# Shaping a minibinder against tropinone reductase

A histidine sits on a beta strand of tropinone reductase, offering a ring that can both pack against a partner and form hydrogen bonds. That strand, with the helices and loops around it, was the site for a 77-residue minibinder.

Target sequence: MAAVRASRCALPYLQRSPHASILHTSSIAAFHPRRNGSAYAAMKAALSHYTTSQAVQLAGQRIRVNAIAPGSVEFADGLWDRRRREEPELYAATLARIPFGRYGRPEEIAHAALFLASPWAGWITGQTLCVDGGQGLSG

Starting binder: QDDPFGEPIRYFEVEGERVPVYLSEDPDEDAPPVTFVFPDLDPVRIKVNDPELSDEEEELVRSTLRAFIRYRRARNQ

The two are predicted to dock like this:
Amino acid sequence: MAAVRASRCALPYLQRSPHASILHTSSIAAFHPRRNGSAYAAMKAALSHYTTSQAVQLAGQRIRVNAIAPGSVEFADGLWDRRRREEPELYAATLARIPFGRYGRPEEIAHAALFLASPWAGWITGQTLCVDGGQGLSG
Amino acid sequence: QDDPFGEPIRYFEVEGERVPVYLSEDPDEDAPPVTFVFPDLDPVRIKVNDPELSDEEEELVRSTLRAFIRYRRARNQ
């Protein structure tokens, strides 16, 4: 079962849990949108396909599988904090492509992750949630 | 009898709790770089494809664990 390999050793443990779930995150490239829009779209498609495949494989065992694709996130001494100081033109250009008009915060990604892991998302599986202030919509 | 996740390769220390991190048994080239495994909301385990996490991946993990631990504690009120 190729789609279950990354969770293979955990599977017996997860099968005993009535609310088990797996949450994937995108590659670091989602935090680094200097790459053109086709690179971001390719990453998101790959994450979505992996997530959907695993979700189908594990659904009969009541294990939900979802993913988060973060947009550009700023935190102290992180990539975008350094870029604000060292590459202000790139920082401003990237900011201009975020419809919400600001960089995200790590907590905002974390709260979405918590929701997807919680029983409140009990009917949600196979989904890739973009948490990005609209960044992925603006091409 | 043994931990079904195997041997942790490191721990995150977050909100006074130690959370184990495991290397993926069979890392697929297409596998996501960081995966959270929730057997129930508590406990959480983390699987990674590469033991060397970027600063962004570290912060994502810490922020997610912080939110989860705080939520769990508030729920116990």

Every structure and binding outcome here was predicted by computation, and none was measured.

At the start, binder Val34, Phe36 and Phe38 paired their backbones with target Thr25, Leu23 and Ser21, while binder Thr35 met the target's histidine, His24. The binder's helix lay along target Pro106, Ile109, Ala110 and Leu114, and its loops reached target Tyr13 and Tyr50. Each trial altered the best design so far, called the reference, and its changes were carried forward only if it improved on that design.

## Trial 1: Positions 26, 37 and 40

The binder changes were Asp26 to Asn, Val37 to Ala and Asp40 to Thr. Val37 had rested against target Leu14, while Asp26 grazed target Arg5 and Asp40 grazed target Ser17 and His19. Predicted affinity declined relative to the reference.

Thr40 settled against target His19, but Asn26 made no lasting contact and Ala37 only brushed target Leu14 and Ser21. Trimming the valine may have removed useful hydrophobic packing.

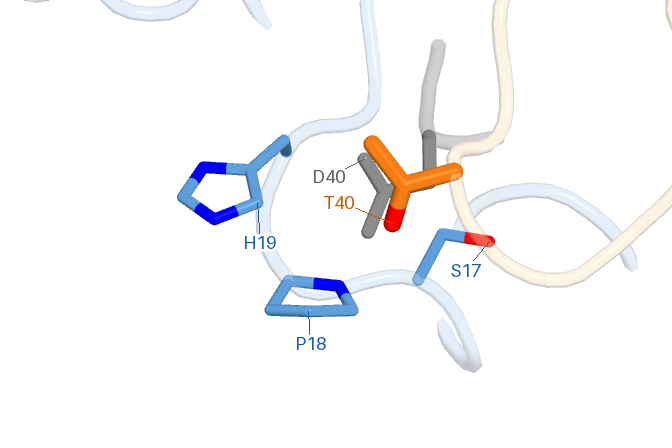
Binder Asp40 (gray) to Thr (orange), with target Ser17, Pro18 and His19 in blue. Here and below, any dashes link polar atoms that lie close in one sampled model; the description keeps to bonds found in a majority of the models.

## Trial 2: Positions 24, 39 and 64

This trial combined Ser24 to Asp, Pro39 to Ala and Thr64 to Ile. Ser24 had no regular partner, Pro39 touched target Tyr13 and Leu14 and hydrogen-bonded through its backbone to target Ser17, and Thr64 skimmed target Ala110 and Ala113. If tested, the variant would be expected to come out ahead, and it became the reference.

Ile64 packed against both target alanines, a plausible gain from matching nonpolar surfaces. Ala39 kept only target Tyr13, Asp24 brushed target Ala6, and binder Asp28 gained a hydrogen bond to target Tyr50. No single change could be credited.

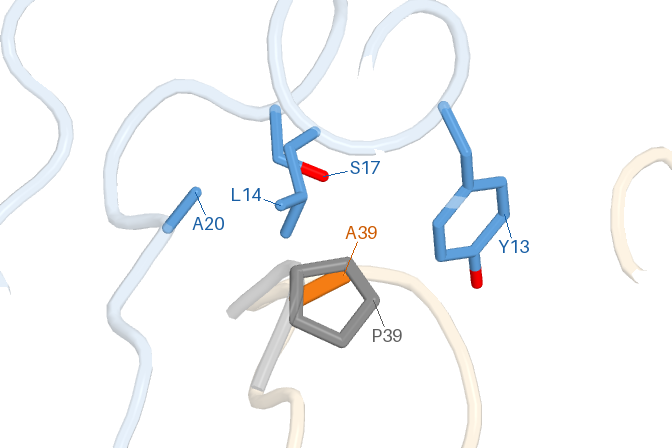
Binder Pro39 to Ala, beside target Tyr13, Leu14, Ser17 and Ala20.

## Trial 3: Positions 24 and 56

Asp24 to Leu came with Glu56 to Leu. Asp24 had grazed target Ala6, while Glu56 lay against target Ile28, Phe75 and Leu79 and hydrogen-bonded to that leucine's backbone. The prediction was a binder likely on par with the reference.

The binder shifted, bringing Leu56 onto target Ala29 and Val73 and Leu24 just within reach of target Tyr50. New hydrophobic contacts may have offset those lost.

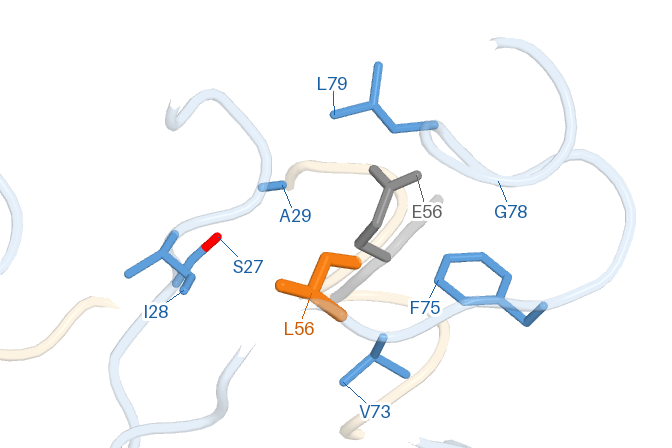
Binder Glu56 to Leu, among target Ile28, Ala29, Val73, Phe75 and Leu79.

## Trial 4: Positions 5 and 56

Phe5 to Val replaced a ring lying on target Ala10 and Tyr13, and Glu56 to Arg reversed the charge beside target Ile28, Phe75 and Leu79. Computed affinity matched the reference.

Val5 lost steady contact, while Arg56 reached target Ser27 and Pro70 and hydrogen-bonded to the backbone of target Ser26. Position 56 seemed able to find different partners for different side chains.

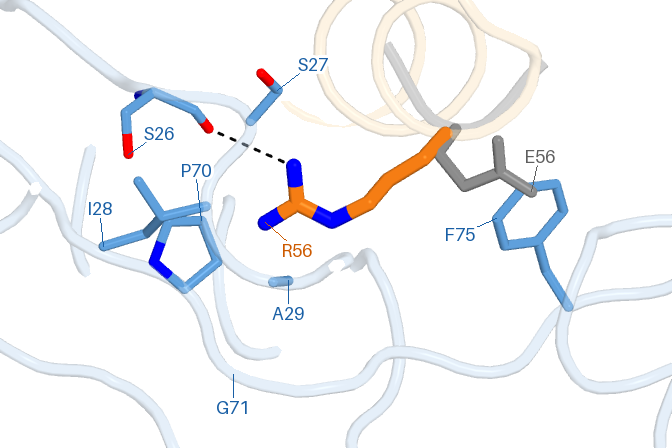
Binder Glu56 to Arg, near target Ser26, Ser27, Pro70 and Phe75.

## Trial 5: Positions 30, 35 and 39

The changes were Asp30 to Leu, Thr35 to His and Ala39 to Trp. Asp30 had skimmed target His49 and Tyr50, Thr35 hydrogen-bonded to target His24, and Ala39 touched target Tyr13. In a test, this variant would be expected to fall behind the reference.

His35 still lay against target His24, but without the hydrogen bond. That loss may have outweighed Trp39's packing against target Tyr13 and Ser17. Leu30 only grazed target Tyr50.

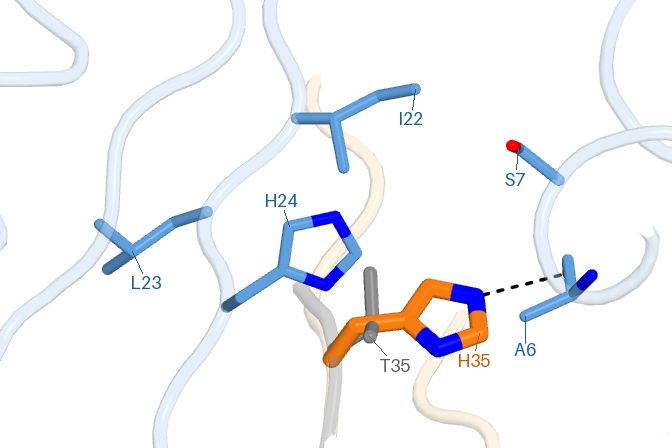
Binder Thr35 to His, facing target Ile22, Leu23 and His24.

## Trial 6: Positions 32 and 63

Pro32 to His altered a residue nestled against target His24, Leu47 and Tyr50, and Ser63 to Leu enlarged one touching target Pro106. The model pointed to a likely poorer binder than the reference.

His32 kept target Leu47 and Tyr50 but lost target His24. Leu63 still met target Pro106, yet binder Glu59, Leu60 and Ala67 all lost contacts, suggesting that the added bulk unsettled the helix.

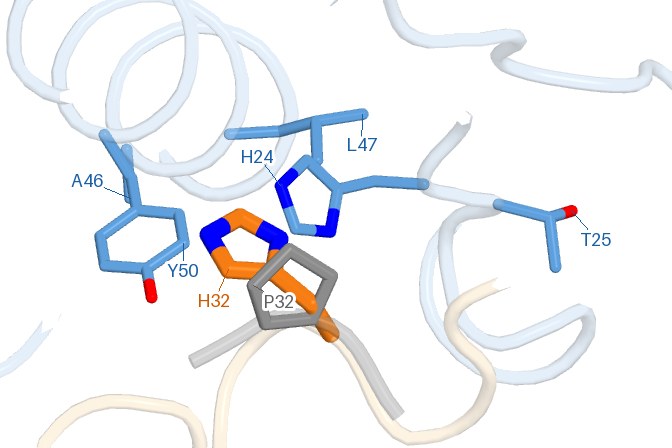
Binder Pro32 to His, with target His24, Leu47 and Tyr50.

## Trial 7: Positions 25, 31 and 39

Glu25 to Leu joined Ala31 to Gly and Ala39 to Gly. Glu25 had no stable contact, and the alanines touched target Tyr50 and Tyr13, respectively. Modelled affinity was level with the reference.

Leu25 stayed unengaged, Gly31 brushed target Tyr50, and Gly39 brushed target Ser17 and Ala20. Neither methyl group appeared essential, though binder Asp3 may have compensated by moving against target Tyr13.

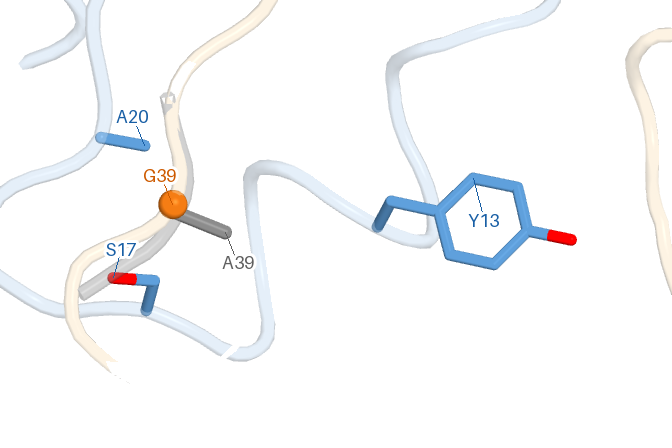
Binder Ala39 to Gly, near target Tyr13, Ser17 and Ala20.

## Trial 8: Positions 63, 64 and 75

The binder's helix received Ser63 to Phe, Ile64 to Val and Arg75 to Lys. Ser63 had met target Pro106, Ile64 covered target Ala110 and Ala113, and Arg75 grazed target Pro119. If tested, the variant would be expected to trail the reference.

Phe63 touched target Pro106 and Glu107, Val64 retained both alanines, and Lys75 had no lasting partner. Binder Glu59 again lost target Pro106, hinting at crowding from position 63, though the smaller valine could also have contributed.

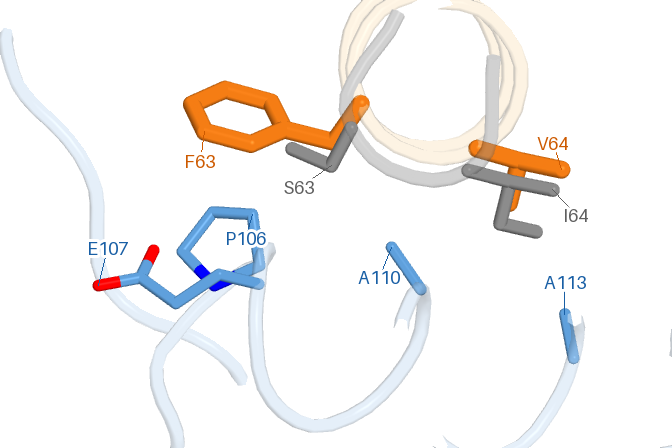
Binder Ser63 to Phe and Ile64 to Val, against target Pro106, Glu107, Ala110 and Ala113.

## Trial 9: Positions 40, 56 and 64

This trial made Asp40 to Ala, Glu56 to Gln and Ile64 to Leu. Asp40 had lain against target Pro18 and His19, Glu56 against target Ile28, Phe75 and Leu79, and Ile64 against target Ala110 and Ala113. The prediction was a far poorer binder than the reference.

Ala40's backbone bonded to target Ser17, Gln56 lost target Ile28 and the hydrogen bond to target Leu79, and Leu64 added target Ile109. Since position 56 had tolerated more drastic changes, the missing aspartate or leucine's different branching seemed likelier causes. The contacts did not explain the size of the drop.

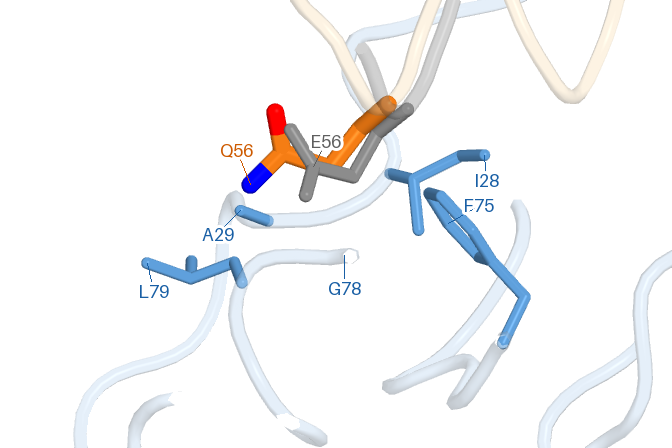
Binder Glu56 to Gln, beside target Ile28, Phe75 and Leu79.

## Trial 10: Positions 34 and 57

Val34 to Ala accompanied Glu57 to Arg. Val34 had both packed against target Thr25 and paired with its backbone, while Glu57 skimmed target Ser27. Computed affinity fell below that of the reference.

Arg57 still skimmed the serine, but the binder shifted and Ala34 lost the backbone bond. Binder Pro32 and Pro33 also shed contacts. Valine favors strand geometry more than alanine does, so it may have held this segment in place.

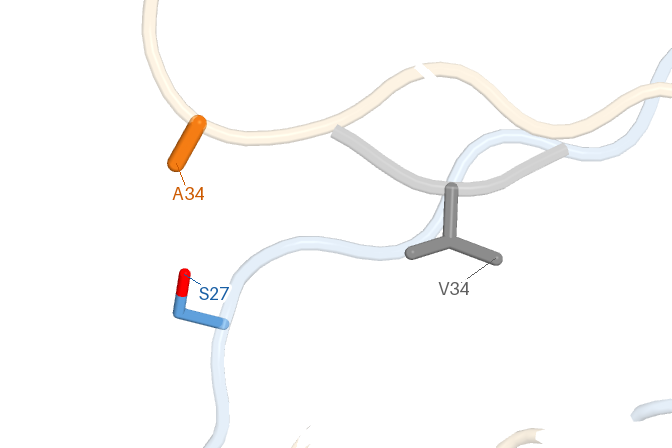
Binder Val34 to Ala near target Ser27, with the old binder laid onto the new pose.

## Trial 11: Positions 25 and 28

Glu25 to Gln altered an unengaged residue, and Asp28 to Leu replaced one that touched and hydrogen-bonded to target Tyr50. A test would be expected to put the variant level with the reference.

Gln25 remained unengaged, and Leu28 packed against the tyrosine without the hydrogen bond. That bond may have been worth little, as is common where water competes for the same groups.

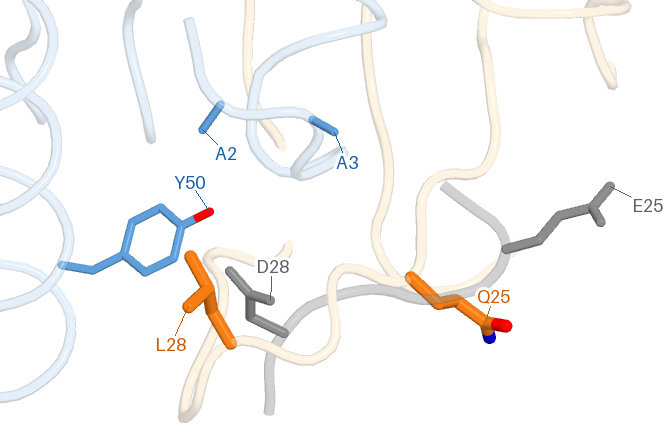
Binder Asp28 to Leu and Glu25 to Gln, with target Ala2, Ala3 and Tyr50.

## Trial 12: Positions 34 and 39

Val34 to Lys changed the backbone partner of target Thr25, and Ala39 to Ser added a hydroxyl next to target Tyr13. As modelled, this was likely a weaker binder than the reference.

Lys34 lost the pairing and only grazed target Thr25 and Ser27, while Ser39 lightly touched target Tyr13 and Leu14. The resemblance to trial 10 suggested that the strand depended on valine's branched shape.

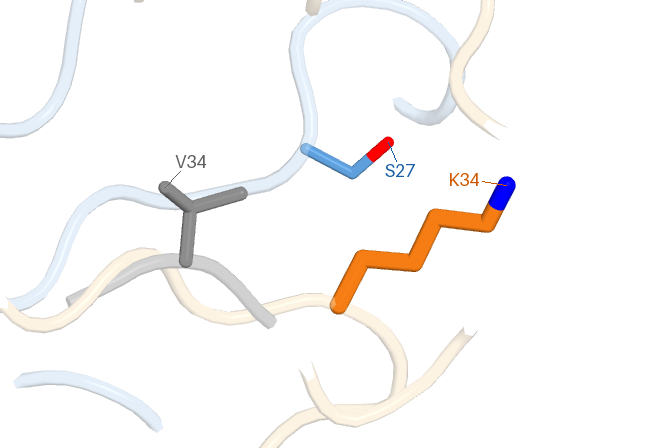
Binder Val34 to Lys near target Ser27, with the old binder superimposed on the new pose.

## Trial 13: Positions 25, 38 and 40

The changes were Glu25 to Ser, Phe38 to Trp and Asp40 to Ile. Glu25 had no regular partner, Phe38 paired with target Ser21 and packed against target Leu23 and Ala117, and Asp40 met target Pro18 and His19. Predicted affinity dropped relative to the reference.

The binder moved, leaving Trp38 against target Ala6, Ile22 and His24 without its backbone bond. Ile40 made only glancing contacts, and Ser25 none that lasted. The larger ring may have fitted poorly in phenylalanine's place.

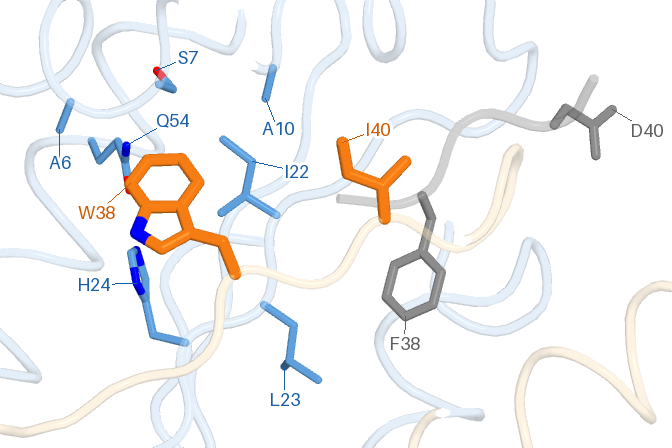
Binder Phe38 to Trp and Asp40 to Ile near target Ala6, Ala10, Ile22 and His24, with the old binder laid onto the new pose.

## Trial 14: Positions 35 and 59

Thr35 to Ser removed a methyl group from the hydrogen-bond partner of target His24, and Glu59 to Val removed a charge beside target Phe75 and Pro106. If tested, the variant would be expected to beat the reference, and both changes were carried forward.

Ser35 kept the hydrogen bond without the packing, and Val59 kept both neighbors, whose nonpolar rings plausibly suited it better. The gain came even though binder Asp55 lost its salt bridge to target Arg82.

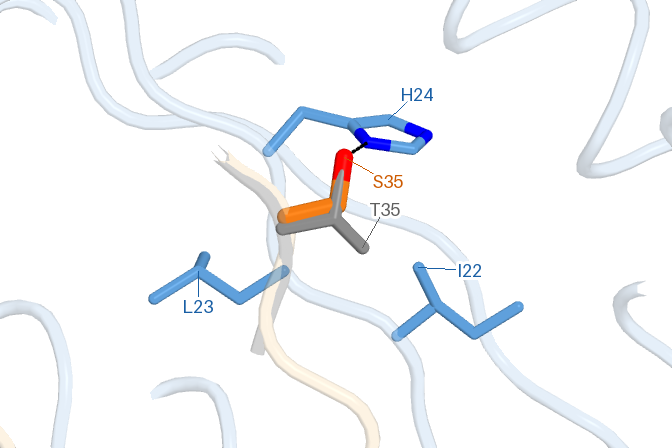
Binder Thr35 to Ser, facing target Ile22, Leu23 and His24.

## Trial 15: Positions 2, 28 and 63

This trial combined Asp2 to His, Asp28 to Ala and Ser63 to Thr. Asp2 had grazed target Tyr13, Asp28 now touched target Met1 and formed a salt bridge with target Arg5, and Ser63 met target Pro106. The model indicated a binder likely comparable to the reference.

His2 and Ala28 had no steady partners, while Thr63 reached target Pro106, Glu107 and Ala110. Either the salt bridge mattered little or threonine's extra packing made up for it.

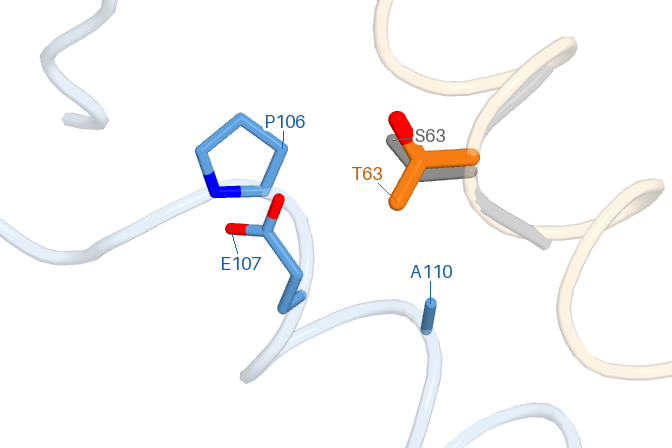
Binder Ser63 to Thr, against target Pro106, Glu107 and Ala110.

## Trial 16: Positions 30, 38 and 59

Asp30 to Phe came with Phe38 to Trp and Val59 to Glu. Asp30 had skimmed target His49 and Tyr50, Phe38 lay on target Leu23 and Ala117, and Val59 on target Phe75 and Pro106. Computed affinity was lower than the reference's.

Trp38 kept its backbone bond but lost target Leu23, and Phe30 merely brushed target Tyr50. Glu59 retained the same neighbors, and binder Asp55 regained its salt bridge. A poorer ring fit, the restored charge, or both could have been responsible.

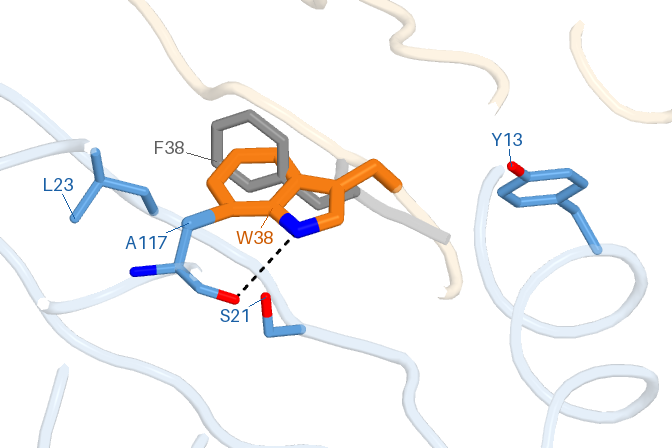
Binder Phe38 to Trp, among target Tyr13, Ser21, Leu23 and Ala117.

## Trial 17: Positions 28, 60 and 71

The changes were Asp28 to Pro, Leu60 to Pro and Tyr71 to Phe. Asp28 had engaged target Met1 and Arg5, Leu60 sat among target Thr25, Ile28 and Ile109, and Tyr71 touched target Leu114. In a test, this variant would be expected to land far behind the reference.

Pro28 grazed target Tyr50 and Phe71 kept target Leu114, but Pro60 held no steady contact. It was the likeliest cause, since proline both removed leucine's packing and lacks the backbone NH that a helix uses for hydrogen bonding.

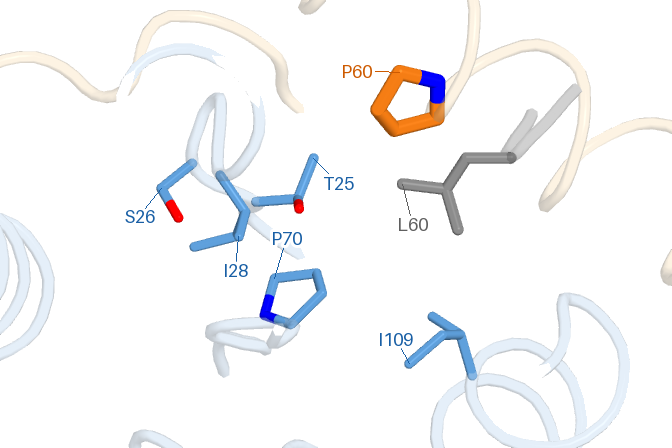
Binder Leu60 to Pro, with target Thr25, Ile28 and Ile109.

## Trial 18: Positions 24, 35 and 39

Asp24 to Ser, Ser35 to Thr and Ala39 to Pro restored starting residues. Asp24 had no stable contact, Ser35 hydrogen-bonded to target His24, and Ala39 skimmed target Tyr13, Ser17 and Ala20. The prediction was a much poorer binder than the reference.

Ser24 stayed unengaged, Thr35 kept the bond and regained packing, and Pro39 brushed target Leu14 and Ser17. Binder Phe68 lost target Ala117, but the contacts hardly explained so large a decline. At least one of the replaced residues apparently mattered, perhaps through backbone geometry.

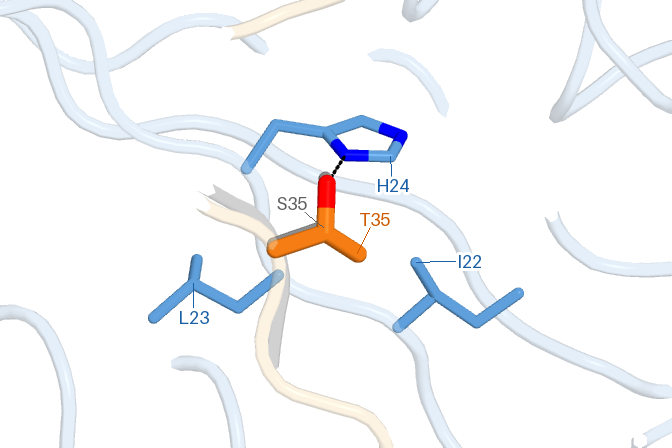
Binder Ser35 to Thr, facing target Ile22, Leu23 and His24.

## What this target wants from a binder

The best design came from trial 14 and carried Ser24 to Asp, Thr35 to Ser, Pro39 to Ala, Glu59 to Val and Thr64 to Ile. It was predicted to bind far better than the start, with a confidently modelled interface.

Final binder: QDDPFGEPIRYFEVEGERVPVYLDEDPDEDAPPVSFVFADLDPVRIKVNDPELSDEEEVLVRSILRAFIRYRRARNQ

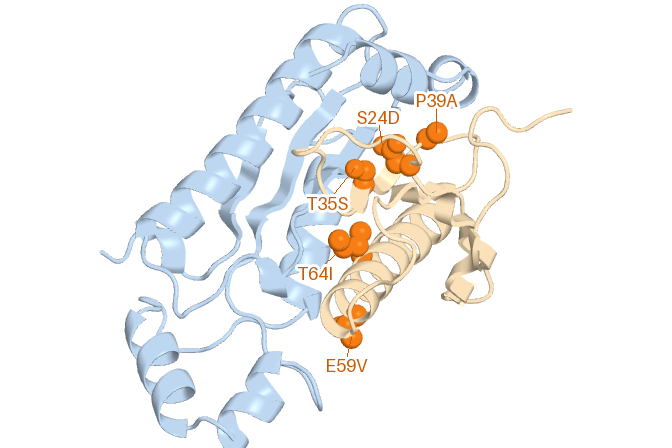
The final complex, with the target in pale blue, the binder in pale orange and side chains that differ from the start as orange spheres.

The predictions favored a binder strand paired with target Ser21, Leu23 and Thr25, using a branched valine at 34 and phenylalanines at 36 and 38. They also favored a small hydroxyl side chain at 35 for target His24, valine at 37 for target Leu14, alanine or glycine at 39, and aspartate at 40 beside target His19.

On the binder's helix, they favored nonpolar side chains: valine at 59 against target Phe75 and Pro106, leucine at 60 against target Ile28 and Ile109, and isoleucine at 64 over target Ala110 and Ala113. Binder position 63 did best with serine or threonine, while 25 and 56 showed some latitude.

The predictions argued against alanine or lysine at binder position 34, histidine at 32 or 35, tryptophan at 38, bulk at 63, and proline at 39 or 60. Because changes always came in groups, each preference remained an inference, best supported where separate trials agreed.